# Mutating a minibinder against a LAGLIDADG homing endonuclease protein

Target sequence: MSWNYVAGFFDGEGSICHNGKGFRIYIAQTNEDVLKDITDFCGFGKVAKVTKRKKHWKDSWIYYIARQEDVYSFIKGVNKFLVVKKGIAQKTIKALDEYFAKKENRKKVLERKISIAEEMRLKGASYRKIGKKVGLDWGYTRRILLKRGIK

Starting binder sequence: NDDDEDWDVEGEEDPEVIAALLELFLILKEDNDEEKISLLKEIFNELYSAGRSKSFFKFIAKFLVSMDDKIAISVFKEKLKKAGITGISFSQ

Structure prediction before any mutation:
Amino acid sequence: MSWNYVAGFFDGEGSICHNGKGFRIYIAQTNEDVLKDITDFCGFGKVAKVTKRKKHWKDSWIYYIARQEDVYSFIKGVNKFLVVKKGIAQKTIKALDEYFAKKENRKKVLERKISIAEEMRLKGASYRKIGKKVGLDWGYTRRILLKRGIK
Amino acid sequence: NDDDEDWDVEGEEDPEVIAALLELFLILKEDNDEEKISLLKEIFNELYSAGRSKSFFKFIAKFLVSMDDKIAISVFKEKLKKAGITGISFSQ
Repeated sequence: MSWNYVAGFFDGEGSICHNGKGFRIYIAQTNEDVLKDITDFCGFGKVAKVTKRKKHWKDSWIYYIARQEDVYSFIKGVNKFLVVKKGIAQKTIKALDEYFAKKENRKKVLERKISIAEEMRLKGASYRKIGKKVGLDWGYTRRILLKRGIK
Repeated sequence: NDDDEDWDVEGEEDPEVIAALLELFLILKEDNDEEKISLLKEIFNELYSAGRSKSFFKFIAKFLVSMDDKIAISVFKEKLKKAGITGISFSQ
């Protein structure tokens, strides 16, 4: 199993789409073994069996990826080999780059607020004064500082 | 407060989403166009009767575009218009 094979398979049989809660990768097959091989090769994603609505339909399975870091890794792995889905894959990479950057920036902003809150608390400021200064709920401020050993 | 929106809640997918997508995958493989159209109308009606949100139908639209299925796109466009559901694009 290789990214070339997975890319060819995904390019013809797969789906990338955003469901309002992030990007998803889907591959449906009537052959469970190929989906298990893809899962084993990637080291991520899940295989689910379909509950058949029509009794004459074949059993089917779906390989799916919902964790955004895994979606990103999958698309990065197949991207250079895609033909049909290259455009949507590149758009998805760009959107995920922006998403991860925003998430990291929010983390950094919060860490700066906590750092200021620690300094103010060590100087005797009330939780309410600290929360107002850094733009955090005072109860949340108290919980974070107590977790960090600052009464 | 750490209520920042996160797309990656647990890496799981809603079972109802899985069921709907897999049904659509099976329908899209139907070789008989008349039967395919009938099944597409049936699943639309089931999803609509179940009270699925506009955002869920937007997701289905994106899925059908990703599969490049002209018949399915046409059927869902018509059914959405008849149901009075607007603002759903079949381009991506």

The target was a homing endonuclease LAGLIDADG domain-containing protein from Candidatus Wolfebacteria, or possibly one domain of it. The site centred on target strands bearing Ser15, Cys17, Tyr26, Ile62 and Tyr64, bordered by basic residues such as Arg24, Arg53 and Lys54. The 92-residue binder began with helices 1 and 3 against these strands, helix 2 beside the target loop containing Trp57, and its N-terminal loop reaching target Tyr99.

All structures and outcomes here were predicted by a model, and none was checked by experiment.

## 1. p.Phe63Leu

After p.Phe63Leu, predicted affinity was lower than for the starting design, which remained the running best. Phe63, in binder helix 3, had rested against target Ser15, whereas the mutant could not be placed with confidence. Leucine is also hydrophobic, so the size or flat shape of the ring may have mattered.

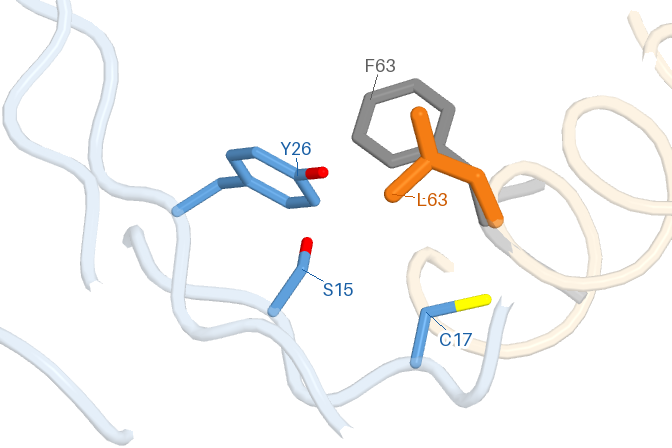
The p.Phe63Leu site, with the old side chain in gray, the new one in orange, and target Ser15, Cys17 and Tyr26 in blue. In every panel, a dashed line is a polar contact in that particular model; the discussion ignores those that don't recur across predictions.

## 2. p.Glu12Asp, p.Leu26Val and p.Phe59Leu

Together, p.Glu12Asp, p.Leu26Val and p.Phe59Leu left the binder predicted to stick about as tightly as before, and they were not kept. Shortening binder loop residue 12 removed its salt bridge to target Lys46. In helix 1, residue 26 traded target Trp57 and Ser60 for Val50. In helix 3, Leu59 only grazed target Asn19, where phenylalanine had also covered Cys17, His18 and Tyr26.

The binder shifted, bringing its Leu22 against target Tyr26 and its Phe25 against target Ser15 and Ile62, which may have offset the losses.

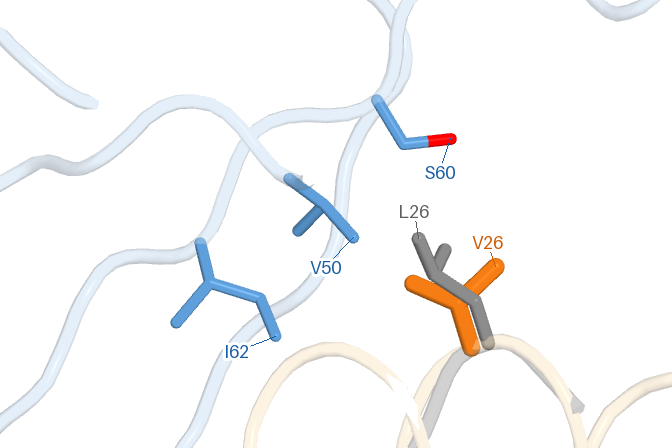
The p.Leu26Val site with target Val50, Ser60 and Ile62, the old binder overlaid on the new pose.

## 3. p.Asp2Leu, p.Trp7Ala and p.Gly11Tyr

Carrying p.Asp2Leu, p.Trp7Ala and p.Gly11Tyr in its N-terminal loop, the binder was expected to attach less firmly, and the mutant was dropped. It had no reliable bound position. Previously, binder Asp2 had made no lasting contact and Gly11 only glancing ones, but Trp7 had nestled among target residues including Phe23, Gln68 and Tyr99. Losing that large ring is a plausible cause, although the mutations were not tested separately.

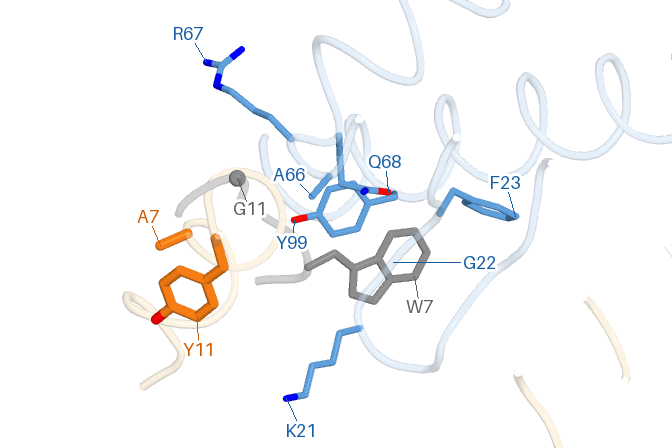
The p.Trp7Ala and p.Gly11Tyr sites overlaid on the earlier pose, with target residues including Phe23, Arg67, Gln68 and Tyr99.

## 4. p.Glu13Trp

Benchmarked against the running best, p.Glu13Trp ranked lower for predicted binding and was discarded. Glu13, in the binder's loop, had formed a salt bridge to target Arg24, hydrogen-bonded to target Tyr26 and touched target Tyr64. Tryptophan is bulky and has no charge to pair with arginine, which may explain why the mutant's placement was uncertain.

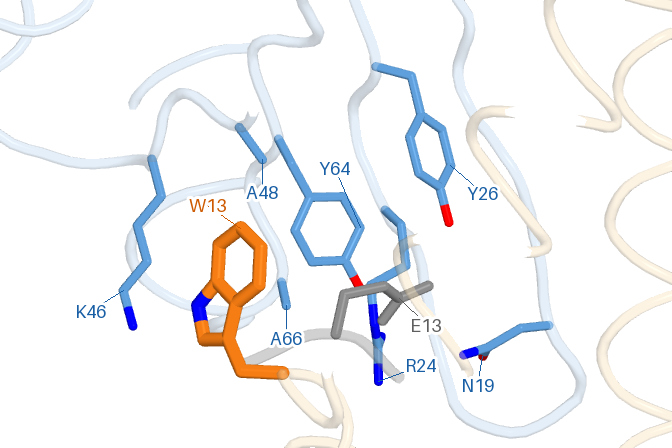
The p.Glu13Trp site with target residues including Arg24, Tyr26 and Tyr64.

## 5. p.Glu23Val

After p.Glu23Val, computed affinity was about the same, and the running best stood. Valine in binder helix 1 still lay against target Arg53 and Trp57 but lost glutamate's salt bridge to Arg53. That ion pair apparently added little, as often happens where water competes for both charges.

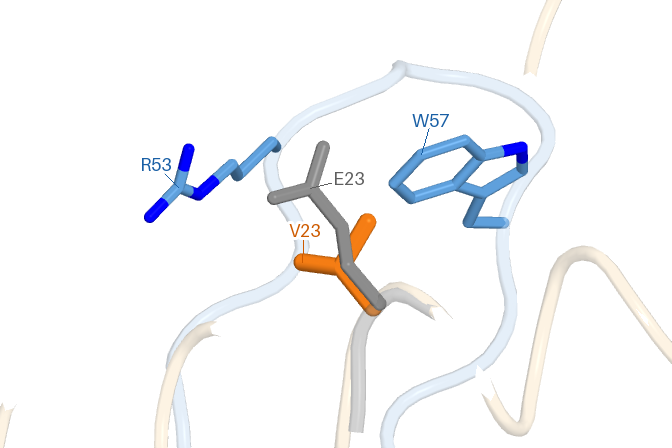
The p.Glu23Val site with target Arg53 and Trp57.

## 6. p.Leu26Val

Put simply, p.Leu26Val alone was predicted to leave the binder sticking much as before, so leucine stayed. The shorter side chain in helix 1 kept target Trp57 but lost Ser60, while binder Phe25 gained contact with target Ile62. This part of the interface seemed able to accommodate a smaller hydrophobic residue.

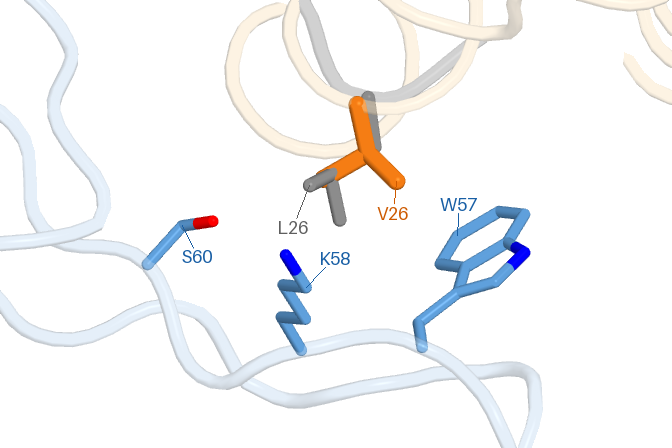
The p.Leu26Val site with target Trp57, Lys58 and Ser60.

## 7. p.Phe63Asp

Carrying p.Phe63Asp, the binder was predicted to attach far less firmly, and the mutation was rejected. The helix 3 ring that had met target Ser15 was gone, and no dependable arrangement of the complex emerged. Leucine had at least preserved nonpolar character here. Aspartate probably added the cost of shielding a charge from water to the loss of packing.

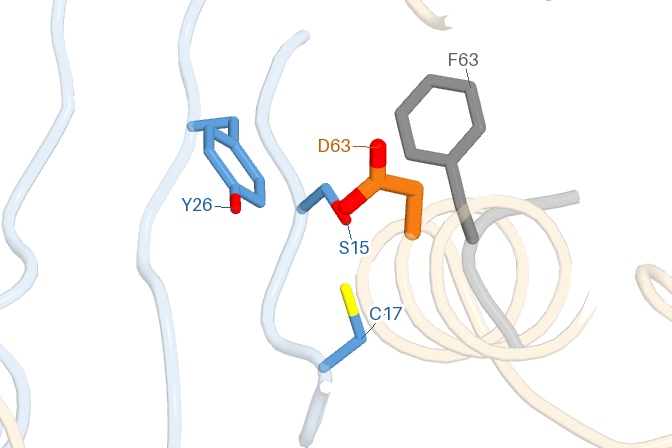
The p.Phe63Asp mutant overlaid on the earlier pose, with target Ser15, Cys17 and Tyr26.

## 8. p.Glu13Lys, p.Leu21Ile and p.Leu22Glu

Against the running best, the mutant combining p.Glu13Lys, p.Leu21Ile and p.Leu22Glu ranked far lower for modelled binding and was set aside. Its placement was unreliable, leaving only the old contacts as clues. Binder Glu13 had paired with target Arg24, which lysine could repel. In helix 1, Leu21 had touched target Tyr26, and Leu22 had met target Val50 and Ile62, poor neighbours for a carboxylate. Any of these changes could have contributed.

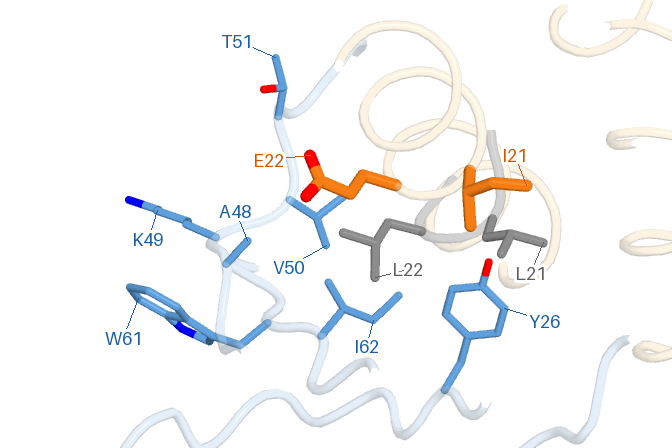
The p.Leu22Glu and p.Leu21Ile sites with target residues including Tyr26, Val50 and Ile62.

## 9. p.Met67Gln

After p.Met67Gln, predicted affinity fell, so methionine was retained. Met67, in binder helix 3, had only brushed target Glu13, Gly14 and Ser15, yet the more polar glutamine left the binder without a trustworthy position on the target. Such light contacts did not explain the result.

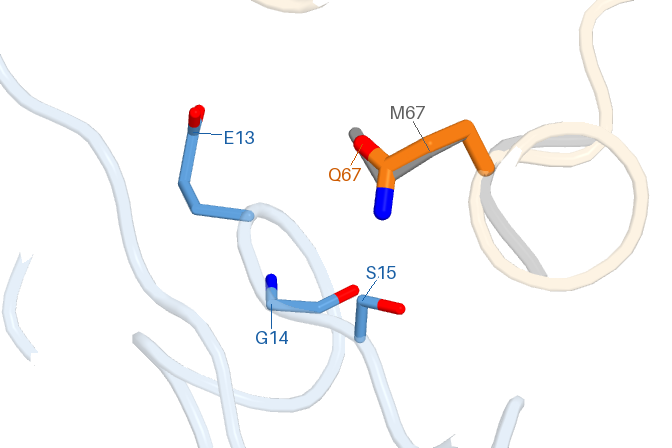
The p.Met67Gln mutant overlaid on the earlier pose, with target Glu13, Gly14 and Ser15.

## 10. p.Asp2Glu, p.Ile18Glu and p.Phe59His

Together, p.Asp2Glu, p.Ile18Glu and p.Phe59His were predicted to make the binder stick far more tightly, and this mutant became the running best. Binder loop residue 2 still had no stable partner. In helix 1, Glu18 kept isoleucine's contact with target Tyr64 while bringing negative charge to a basic neighbourhood. In helix 3, His59 exchanged phenylalanine's broad packing for a hydrogen bond to the backbone of target Asn19 and contact with target Lys21.

The binder also moved. Its Leu22 gained target Tyr26 and Tyr64, its Glu13 lost both, and its Phe25 reached target Ser15. Better polar pairing and rearranged packing may both have helped, but no single mutation could be credited.

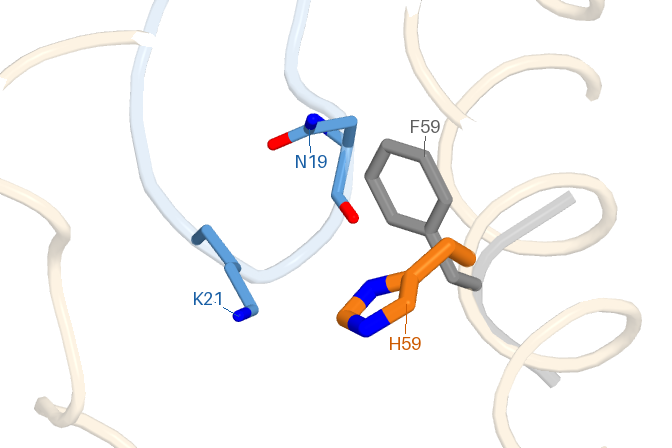
The p.Phe59His site with target Asn19 and Lys21, the old binder overlaid on the new pose.

## 11. p.Glu13Asp, p.Leu22Ile and p.Ser66Met

Carrying p.Glu13Asp, p.Leu22Ile and p.Ser66Met, the binder was expected to attach far less firmly than the new running best, and none was kept. Binder residue 13 switched its salt bridge from target Lys21 to Arg24, while Ile22 retained leucine's partners. In helix 3, Met66 reached further, to target Ile16, Phe23 and Ile88, but lost serine's hydrogen bond to the backbone of target His18. That loss or the extra bulk may have hurt, though the combined changes obscured the cause.

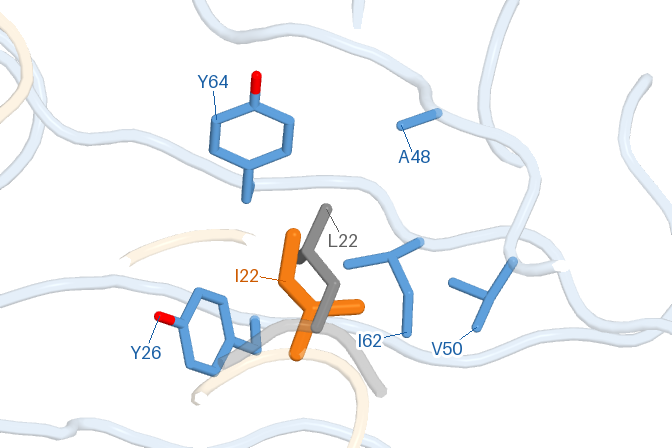
The p.Leu22Ile site with target residues including Tyr26, Ile62 and Tyr64.

## 12. p.Pro15Ile

Benchmarked against the running best, p.Pro15Ile ranked higher for predicted binding and was carried forward. Neither residue, near the start of binder helix 1, touched the target consistently. Elsewhere, binder Asp6 regained a salt bridge to target Lys103, and binder Trp7 regained contact with target Gln68 and a backbone hydrogen bond to target Tyr99. Removing proline's backbone constraint may have let the preceding loop settle.

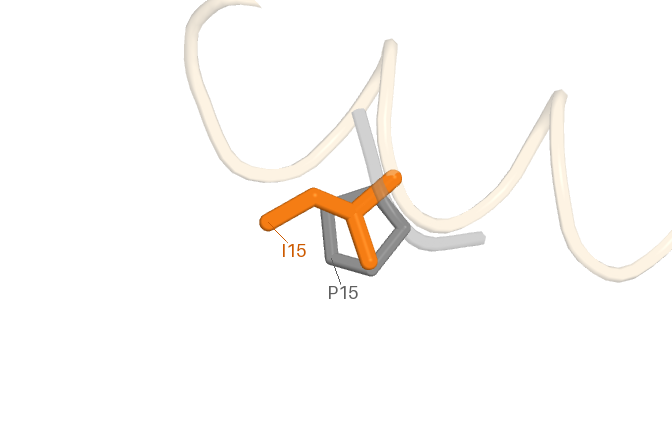
The p.Pro15Ile site, the old binder overlaid on the new pose, with no target residue near enough to draw.

## 13. p.Arg52Tyr

After p.Arg52Tyr, computed affinity was higher, and the mutant became the running best. This binder loop position had no persistent target contact before or after. However, binder Asp8 gained contact with target Gln68, binder Leu21 with target Tyr26, and the backbone of binder Val9 hydrogen-bonded to target Lys21. Some packing was lost, including that of binder Trp7 with target Leu96. The benefit was presumably indirect, by a route the contacts did not reveal.

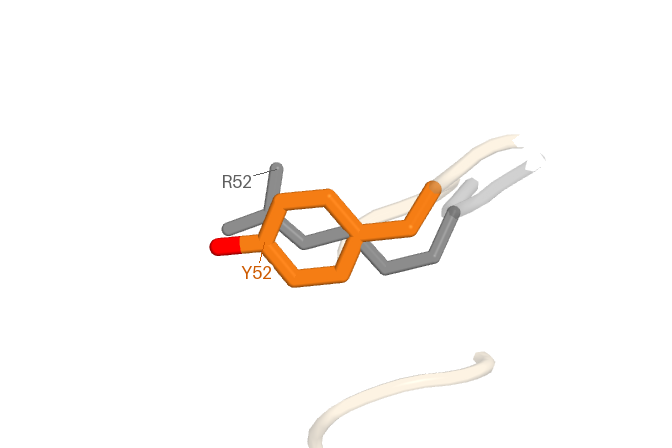
The p.Arg52Tyr site, with no target residue near enough to draw.

## 14. p.Ser66Gln

Put simply, p.Ser66Gln was predicted to make the binder stick far less tightly, and serine stayed. Glutamine in helix 3 preserved the packing with target Cys17 and His18 and the hydrogen bond to the His18 backbone. Elsewhere, binder Val9 lost its bond to target Lys21, and binder Leu21 and Phe63 lost target Tyr26 and Asn19, respectively. A longer side chain may have nudged the surfaces apart, which would also fit the earlier mutant containing Met66.

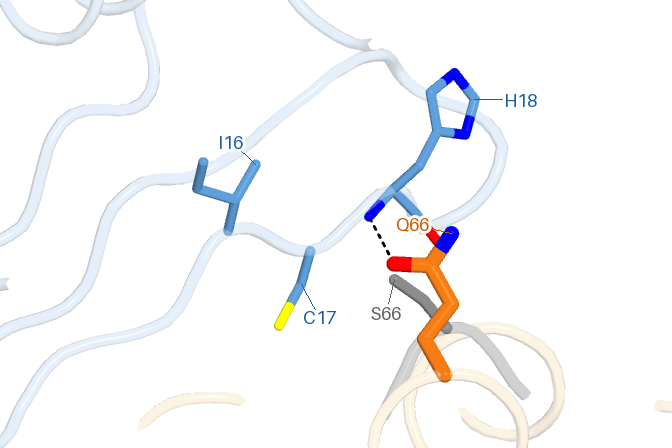
The p.Ser66Gln site with target Ile16, Cys17 and His18.

## 15. p.Leu80Met

Carrying p.Leu80Met, the binder was modelled to attach about as firmly, and the running best was unchanged. Neither side chain in binder helix 4 engaged the target steadily, consistent with a conservative swap outside the interface. A new hydrogen bond from the backbone of binder Asp3 to target Arg106 brought no evident benefit.

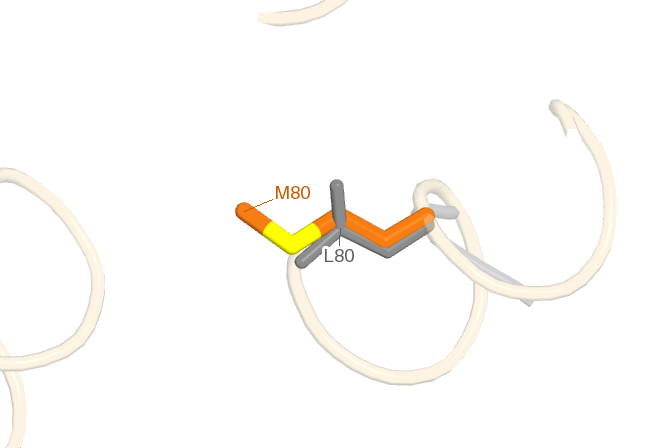
The p.Leu80Met site, with no target residue near enough to draw.

## 16. p.Glu18Val

Compared with the running best, p.Glu18Val ranked far lower for predicted binding and was rejected. Glu18, in binder helix 1, had lain against target Arg24 and Tyr64, forming a salt bridge to Arg24 and a hydrogen bond to target Tyr26. Valine could supply neither polar interaction, and the mutant's position became uncertain. The starting design had managed with isoleucine here, so the reliance on glutamate may have been particular to the shifted pose.

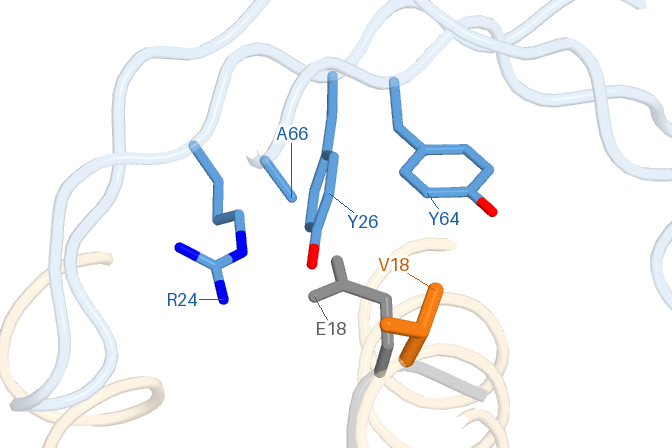
The p.Glu18Val mutant overlaid on the earlier pose, with target Arg24, Tyr26, Tyr64 and Ala66.

## 17. p.Glu5Asp

After p.Glu5Asp, predicted affinity was about the same, and the mutation was not adopted. This binder loop residue still touched target Arg106 but lost its backbone hydrogen bond to it, while binder Phe25 parted from target Ile62. With the negative charge preserved, those details seemed to matter little.

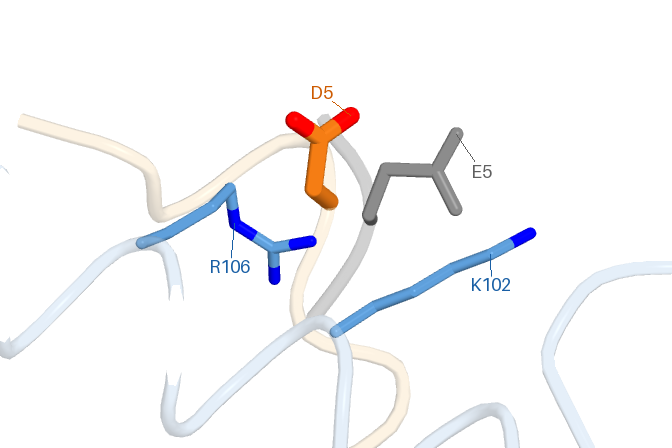
The p.Glu5Asp site with target Lys102 and Arg106.

## 18. p.Val9Glu, p.Ser49Ala and p.Leu80Met

Together, p.Val9Glu, p.Ser49Ala and p.Leu80Met were predicted to make the binder stick less tightly, and they were dropped. Binder residues 49, in helix 2, and 80 made no lasting target contact. Loop residue 9 exchanged its backbone bond to target Lys21 for one to target Gln68 and formed a salt bridge with target Lys103, but it also approached the like charge of target Glu69.

Meanwhile, binder Asp6 lost its links to target Tyr99 and Lys103. Repulsion and competition for the lysine may have outweighed the new contacts, although p.Val9Glu was never tested alone.

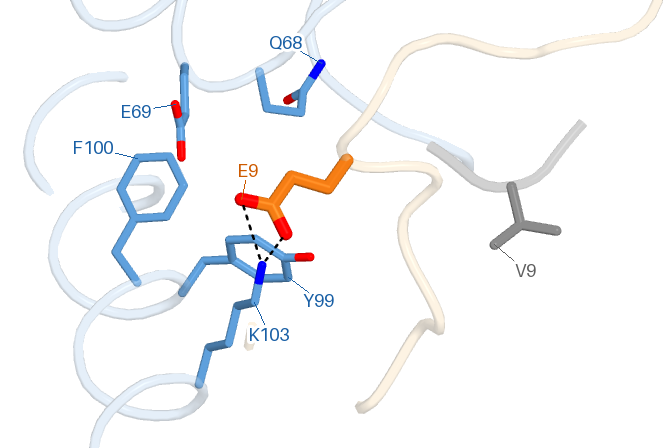
The p.Val9Glu site with target residues including Gln68, Glu69 and Lys103, the old binder overlaid on the new pose.

## The final design and what the target wants

The overall best was mutant 13, carrying p.Asp2Glu, p.Pro15Ile, p.Ile18Glu, p.Arg52Tyr and p.Phe59His. Its predicted binding was far better than the starting design's, and its interface was modelled with confidence.

Final binder sequence: NEDDEDWDVEGEEDIEVEAALLELFLILKEDNDEEKISLLKEIFNELYSAGYSKSFFKHIAKFLVSMDDKIAISVFKEKLKKAGITGISFSQ

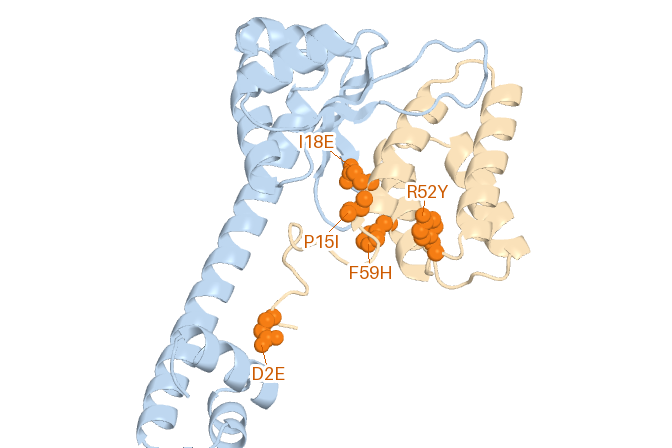
The final complex, with the target in pale blue, the binder in pale orange, and side chains that differ from the start as orange spheres.

The predictions favoured a hydrophobic centre with well-placed polar partners. Binder Leu21, Leu22 and Phe25 covered the target strands around Tyr26, Ile62 and Tyr64, while an acidic Glu18 engaged target Arg24 and Tyr26. In binder helix 3, they favoured aromatic Phe63, small, hydrogen-bonding Ser66, and methionine over glutamine at 67. His59 suited the target's Asn19 backbone, though its contribution was never isolated.

At the edges, the favoured design kept its large Trp7 ring beside target Phe23 and Tyr99, and faced target Arg53, Lys54 and Lys103 with acidic residues. Binder positions 5, 23 and 26 tolerated the smaller residues tried, while Ile15 and Tyr52 improved predicted binding without steady contacts of their own.

The predictions argued against removing the binder's ring at 63, lengthening residue 66 or replacing its acid at 18 with valine. Tryptophan at 13 also fared poorly. More tentatively, because these changes came in combinations, they discouraged shrinking binder Trp7, reversing the charge at 13 or placing acids at 9 and 22.